The target was bacterial 2-amino-4-hydroxy-6-hydroxymethyldihydropteridine pyrophosphokinase.

Target sequence: MTDAFIGLGSNLADPTAQLARAVTELATLPDTTLVAQSAFYSSHPVGPQDQPDFVNGAVWLRTRLRPLQLLDHLQAIERHHGRERKQHWGPRTLDLDLLIFGDHTINDERLTVPHPELPNRDFVLQPLLDLNADLTLPDGRTIARLRQQCPDNNLRPLPPLPREPFPPG

Starting nanobody, numbered sequentially along the chain: EVQLVESGGGLVKPGGSLRLSCAASGFTLRIYITAWFRQAPGKEREFVSKIERDGTIDYADSVKGRFTISRDNAKNSLYLQMNSLRAEDTAVYYCARFSSGLGQSLEIWGQGTLVTVSS

Every structure and outcome described here was predicted by a model, and none was measured.

The first mutant carried S105G in CDR3 and was predicted to be neutral. The starting design had no well-defined placement on the target, and the new glycine only grazed target V46 and G47. The starting design remained the incumbent, the best so far and the base for the next edit.

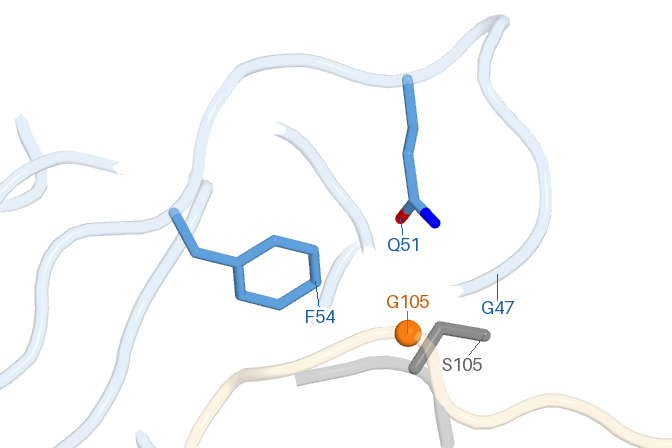
S105G is shown with target G47, Q51 and F54, with the old side chain in gray, the new in orange and the target residues in blue. The close-ups each come from a single predicted structure, whose polar contacts are dashed; the text follows the consensus of the predictions, so the two can differ.

With I33V in CDR1, the modelled interaction was essentially unchanged, and the edit was not kept. Valine shortened the side chain but left it hydrophobic. Neither version docked reliably enough for contacts to be compared.

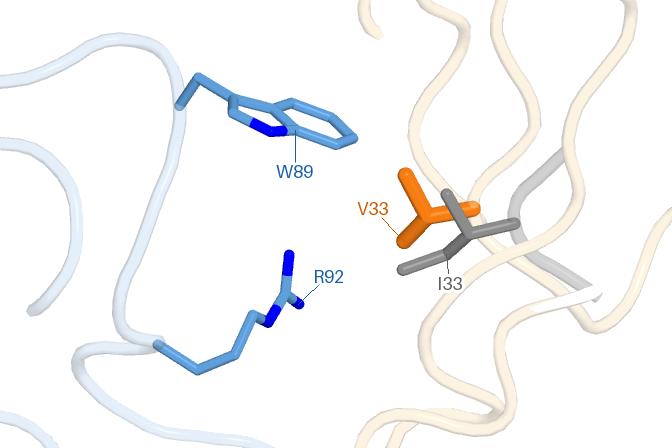
I33V is shown with target W89 and R92.

The CDR3 edit E107I was predicted to be deleterious and was dropped. It exchanged a carboxylate for a branched hydrocarbon, but with the complex uncertain both before and after, the loss could not be traced to a contact.

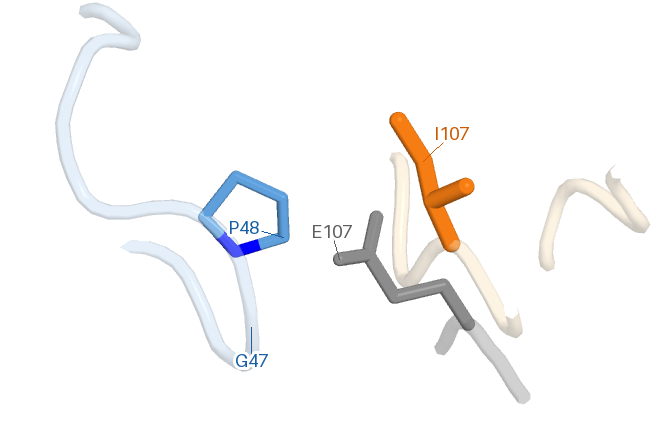
E107I appears with target G47 and P48.

Combining S100Q, L102F, S105L and E107P in CDR3 made the modelled interaction weaker. The loop gained bulk, lost a charge and acquired a backbone-restricting proline. Its placement stayed unresolved, so the cause was unclear, and the incumbent stood.

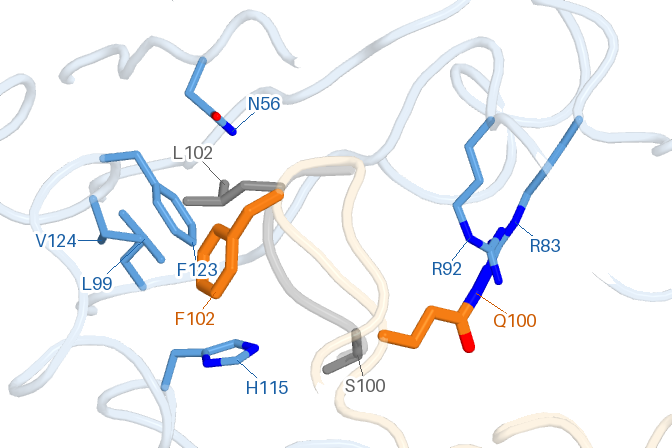
L102F and S100Q are shown among target residues including N56, R92, H115 and F123.

Y32K, in CDR1, weakened the predicted interaction and was discarded. A flexible cation replaced an aromatic ring, but there was no dependable geometry to show whether the added charge or the missing tyrosine mattered more.

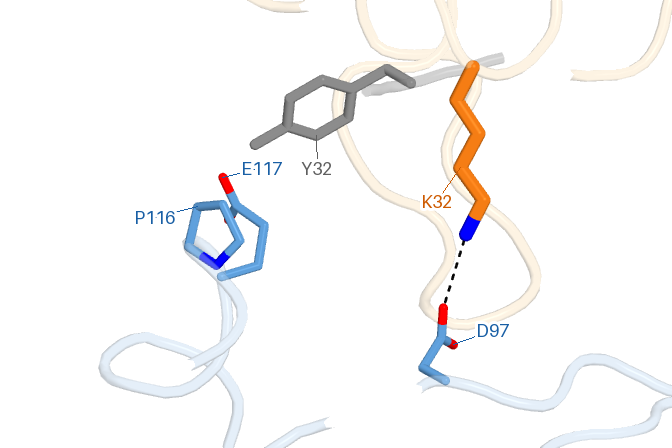
Y32K is shown with target D97, P116 and E117.

R30G, also in CDR1, was predicted to be beneficial. The nanobody now had an interpretable placement, although G30 itself only brushed target E109. So faint a contact hardly explained the gain, which may have come from removing a bulky cation or from giving the loop more backbone freedom. This mutant became the incumbent.

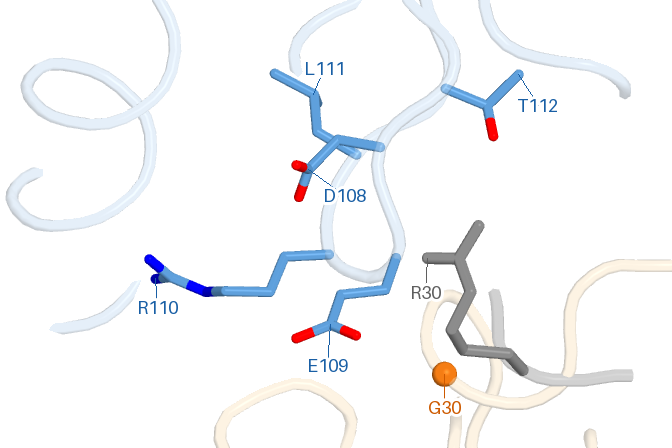
R30G appears with the target segment from D108 to T112.

On that background, I33D made the modelled interaction much stronger. Isoleucine had made only glancing contact with target R92, whereas aspartate formed a salt bridge with it. CDR2 rearranged as well. Binder E52 gained a salt bridge to target R83, while binder K50 gained a hydrogen bond to the backbone of target G90 and exchanged one like-charged neighbor, target R92, for another, R83. Binder R53 lost a salt bridge to target D95, and binder D58 left target H88. The likeliest reading was that a carboxylate complemented this arginine-bearing loop in a way that neither isoleucine nor valine could. I33D was carried forward with R30G.

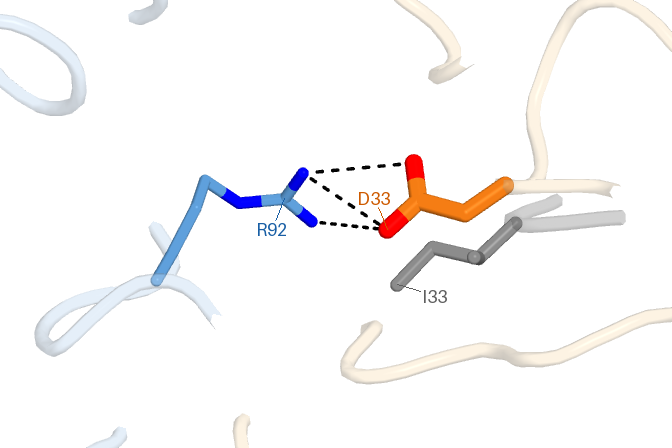
I33D is shown with target R92.

A mutant bearing I31Y, E52F, R53Q and L102S was predicted to be strongly deleterious and was rejected. It no longer settled into a credible complex, and all four replaced residues had been well engaged. I31 had rested against target R110, L111 and P116. E52 had paired with target R83 and R92, and R53 with target E78 and D97. L102 had nestled among target D97, H115, E117, F123 and V124. Losing charge pairs and nonpolar packing together plausibly undid the interface, but the share of each edit was unknown.

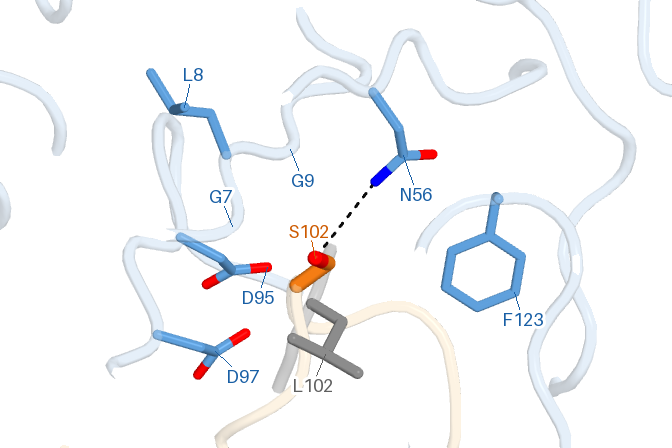
L102S is shown among target residues including N56, D95, D97 and F123.

The modelled interaction became much weaker when D33L, E52G, D54T and S100H were introduced together. Binder S100 had no consistent partner, but the three acids had all formed salt bridges: D33 with target R92, E52 with target R83 and R92, and D54 with target R79. The mutant could not be placed reliably, probably because these arginines had lost their counter-charges, although an effect of the histidine could not be excluded. None of the edits was retained.

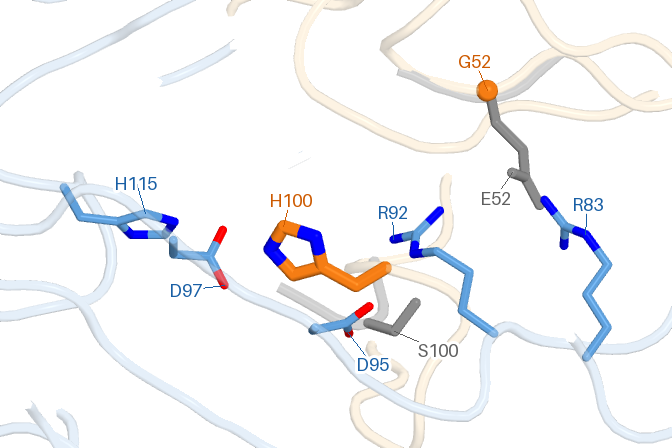
S100H and E52G are shown with target R83, R92, D95, D97 and H115, with the mutant laid onto the earlier design's pose.

D54G alone, in CDR2, was predicted to be deleterious. Aspartate had lain against target Q75 and paired with target R79. Glycine instead made backbone hydrogen bonds to target Q75 and R110, while CDR1 lost the packing of T28 against target E109 and of I31 against target R110 and L111. The new bonds apparently did not repay the lost salt bridge and packing, and D54 stayed.

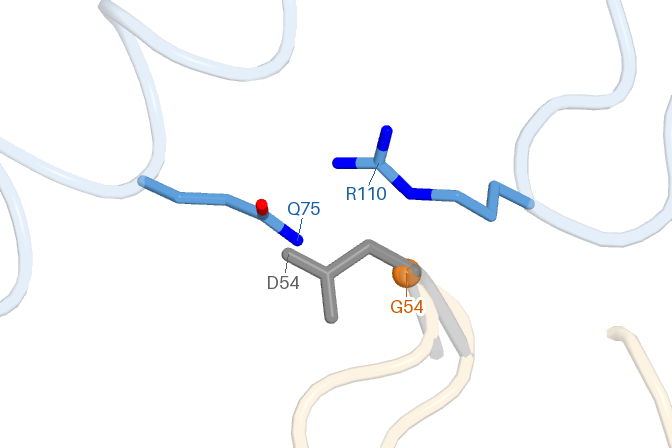
D54G is shown with target Q75 and R110, with the old binder laid onto the new pose.

The CDR1 edit I31P gave a weaker modelled interaction. Proline preserved contact with target R110 and L111 but did not reach target P116. In CDR3, Q104 gained a hydrogen bond to target N56, and L106 came away from target E117. Isoleucine, which projects farther from the backbone than the proline ring, seemed to cover its patch better and was kept.

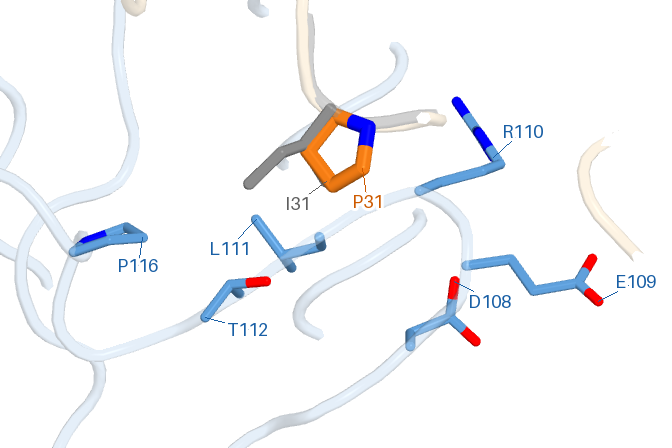
I31P appears with target residues including R110, L111 and P116.

Together, D33E, K50R, D58Y and S105Y were predicted to be strongly deleterious. The contacts did not readily explain so large a loss. E33 kept the salt bridge to target R92 and added one to R85, while Y105 spread over target G47, P48, F54 and W89, where serine had made little contact. On the other hand, R50 lay near the like-charged target R85 and engaged target H88, giving up lysine's packing on target W89 and its hydrogen bonds to the W89 and G90 backbone. Y58 found no steady partner, and binder Q104 lost its bond to the backbone of target V46. A disturbed hold on the W89 loop was one possible cause. The incumbent was unchanged.

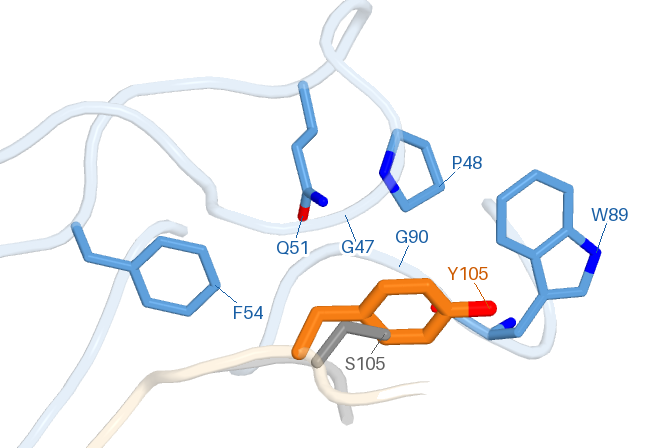
S105Y is shown with target G47, P48, Q51, F54, W89 and G90.

T56S in CDR2, combined with G103S, Q104R and S105G in CDR3, strengthened the modelled interaction. Positions 56, 103 and 105 barely met the target before or after. R104 retained glutamine's hydrogen bond to target S43 and its packing against target F54 and F123. It lost the bond to target V46 but added one to target N56 and, through its own backbone, one to target R121. Arginine may have suited the site because it can lie against aromatic rings while donating several hydrogen bonds.

Elsewhere, binder Y32 gained a hydrogen bond to target E117, and the backbone of binder G101 gained one to target D95. The backbone of binder L102 switched from target N56 and D97 to R121, and binder T28 left target E109. No single edit could be credited, and all four passed into the new incumbent.

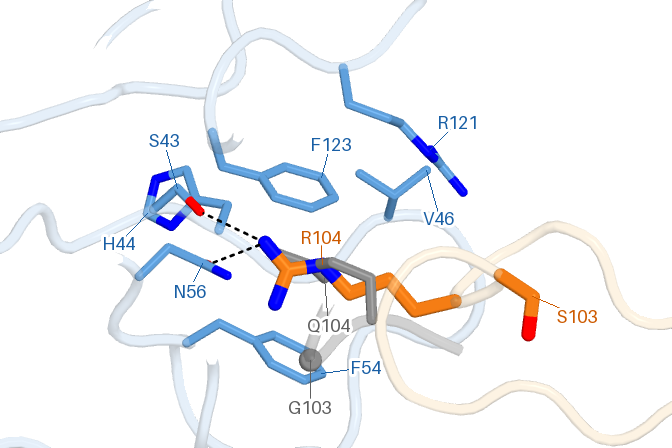
Q104R and G103S appear among target residues including S43, F54, N56, R121 and F123.

R104P made the predicted interaction much weaker and was not adopted. Proline touched target F54 and P91 but gave up the packing on target F123 and the hydrogen bonds to target S43, N56 and R121. The salt bridge from binder E52 to target R83 also disappeared, although one formed between binder R97 and target E117. With neither a backbone NH nor a polar side chain, proline cannot donate hydrogen bonds, and its ring may also have distorted CDR3.

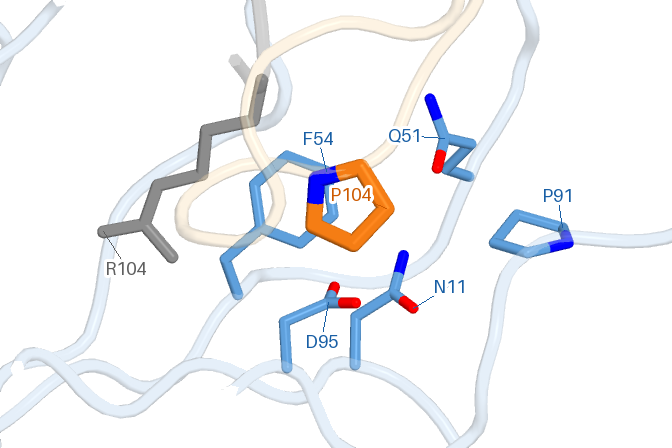
R104P is shown with target N11, Q51, F54, P91 and D95, with the old binder laid onto the new pose.

In CDR2, R53H was predicted to be strongly deleterious. Arginine had formed salt bridges with target E78 and D97 and a hydrogen bond to the backbone of target L96, despite lying close to target R92. The shorter, largely uncharged histidine leaned on target Q75 and made hydrogen bonds to target E78 and R92. Binder K50 and D58 also lost contacts with the target's W89 loop. Reach and positive charge appeared to be worth more here than relief from a nearby like charge, and R53 was retained.

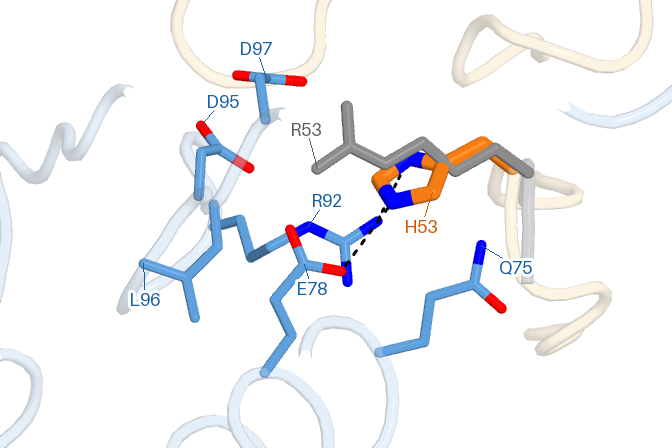
R53H is shown with target Q75, E78, R92, D95, L96 and D97.

The reversion D33I left the modelled interaction much weaker. Isoleucine found some packing against target W89, but the salt bridge to target R92 was gone. Binder K50 traded its hydrogen bonds to the backbone of target W89 and G90 for one to H88, and again lay near target R92. This mirrored the earlier I33D result and suggested that aspartate both paired with the arginine and helped position the neighboring lysine. The incumbent kept D33.

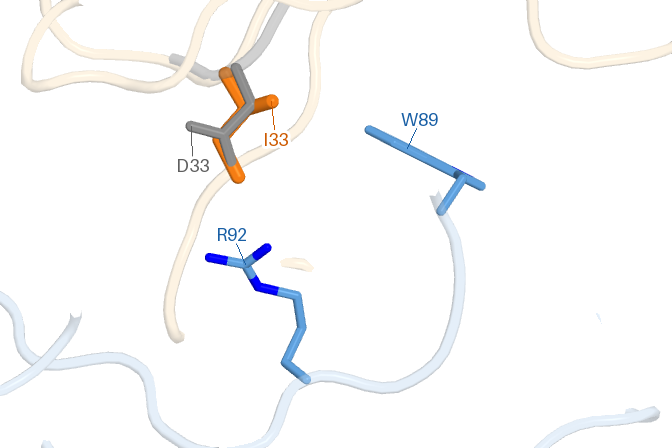
D33I appears with target W89 and R92.

At the same position, D33T was predicted to be strongly deleterious and was set aside. Threonine made no lasting contact with the target. Binder E52 lost its salt bridge to target R83, binder D58 left target W89, and binder R104 exchanged its bond to target R121 for one to the backbone of target H44. A small polar side chain was evidently insufficient, which pointed to the charge of aspartate as the useful feature.

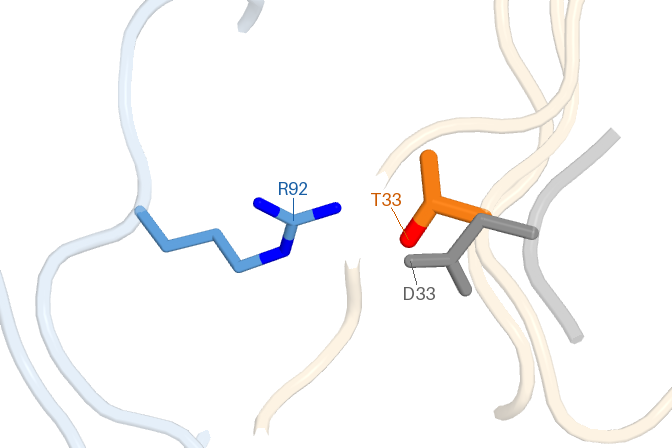
D33T is shown with target R92.

The combination of D33I, E52D, S99G and R104G greatly weakened the modelled interaction and was rejected. I33 merely rested against target R92, and the shorter acid D52 reached target R92 but no longer R83. Position 99 had no steady partner in either form. G104 made backbone hydrogen bonds with target V46 and G47 in place of arginine's polar and aromatic contacts. Other contacts formed, including a salt bridge from binder R53 to target D95, but binder K50 lost its bonds to target W89 and G90. Since D33I had been very costly alone, the result said little about the other three edits.

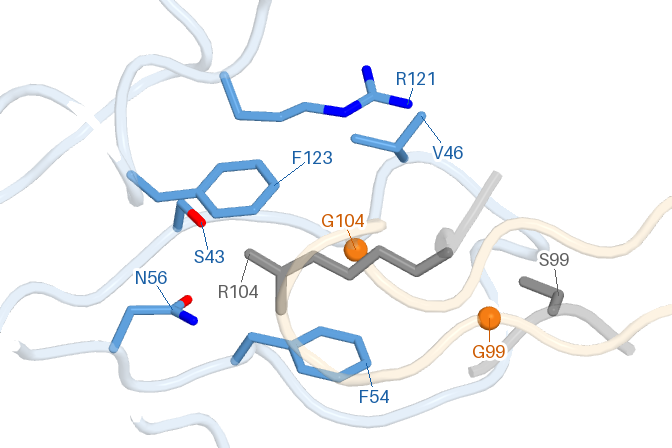
R104G and S99G are shown with target S43, V46, F54, N56, R121 and F123.

The best design overall carried R30G, I33D, T56S, G103S, Q104R and S105G. Its interface was modelled with confidence, and its predicted interaction was much stronger than that of the starting nanobody.

Final sequence: EVQLVESGGGLVKPGGSLRLSCAASGFTLGIYDTAWFRQAPGKEREFVSKIERDGSIDYADSVKGRFTISRDNAKNSLYLQMNSLRAEDTAVYYCARFSSGLSRGLEIWGQGTLVTVSS

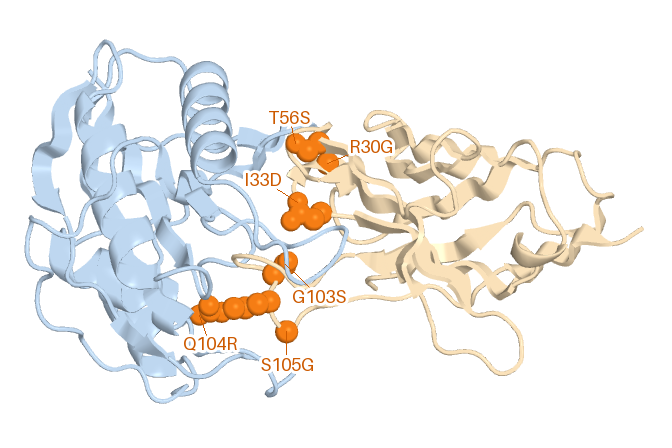
The whole final complex is shown with the target in pale blue, the binder in pale orange and the side chains that differ from the start as orange spheres.

Above all, the predictions favored a binder that matched this target's charges site by site. Binder D33, E52 and D54 supplied acids for target R92, R83 and R79, while the long cation R53 reached target E78 and D97. Single edits gave the firmest support to aspartate at 33 and arginine at 53, with a smaller preference for aspartate over glycine at 54.

Around those charges, the favored design placed the aliphatic I31 against target R110, L111 and P116, and a long hydrogen-bond donor, R104, against target F54 and F123 and within reach of target S43 and N56. It also set the nonpolar L102 near target H115 and V124, bonded Y32 to target E117, and gathered F47, K50 and D58 around target W89, although these contacts were not tested singly in that pose. At binder position 30, glycine was preferred to arginine despite making almost no contact.

The predictions argued against uncharged residues at binder position 33, histidine at 53, proline at 31 or 104, and the removal of several interface charges at once. New contacts elsewhere repeatedly failed to make up for a broken salt bridge at 33, 53 or 54.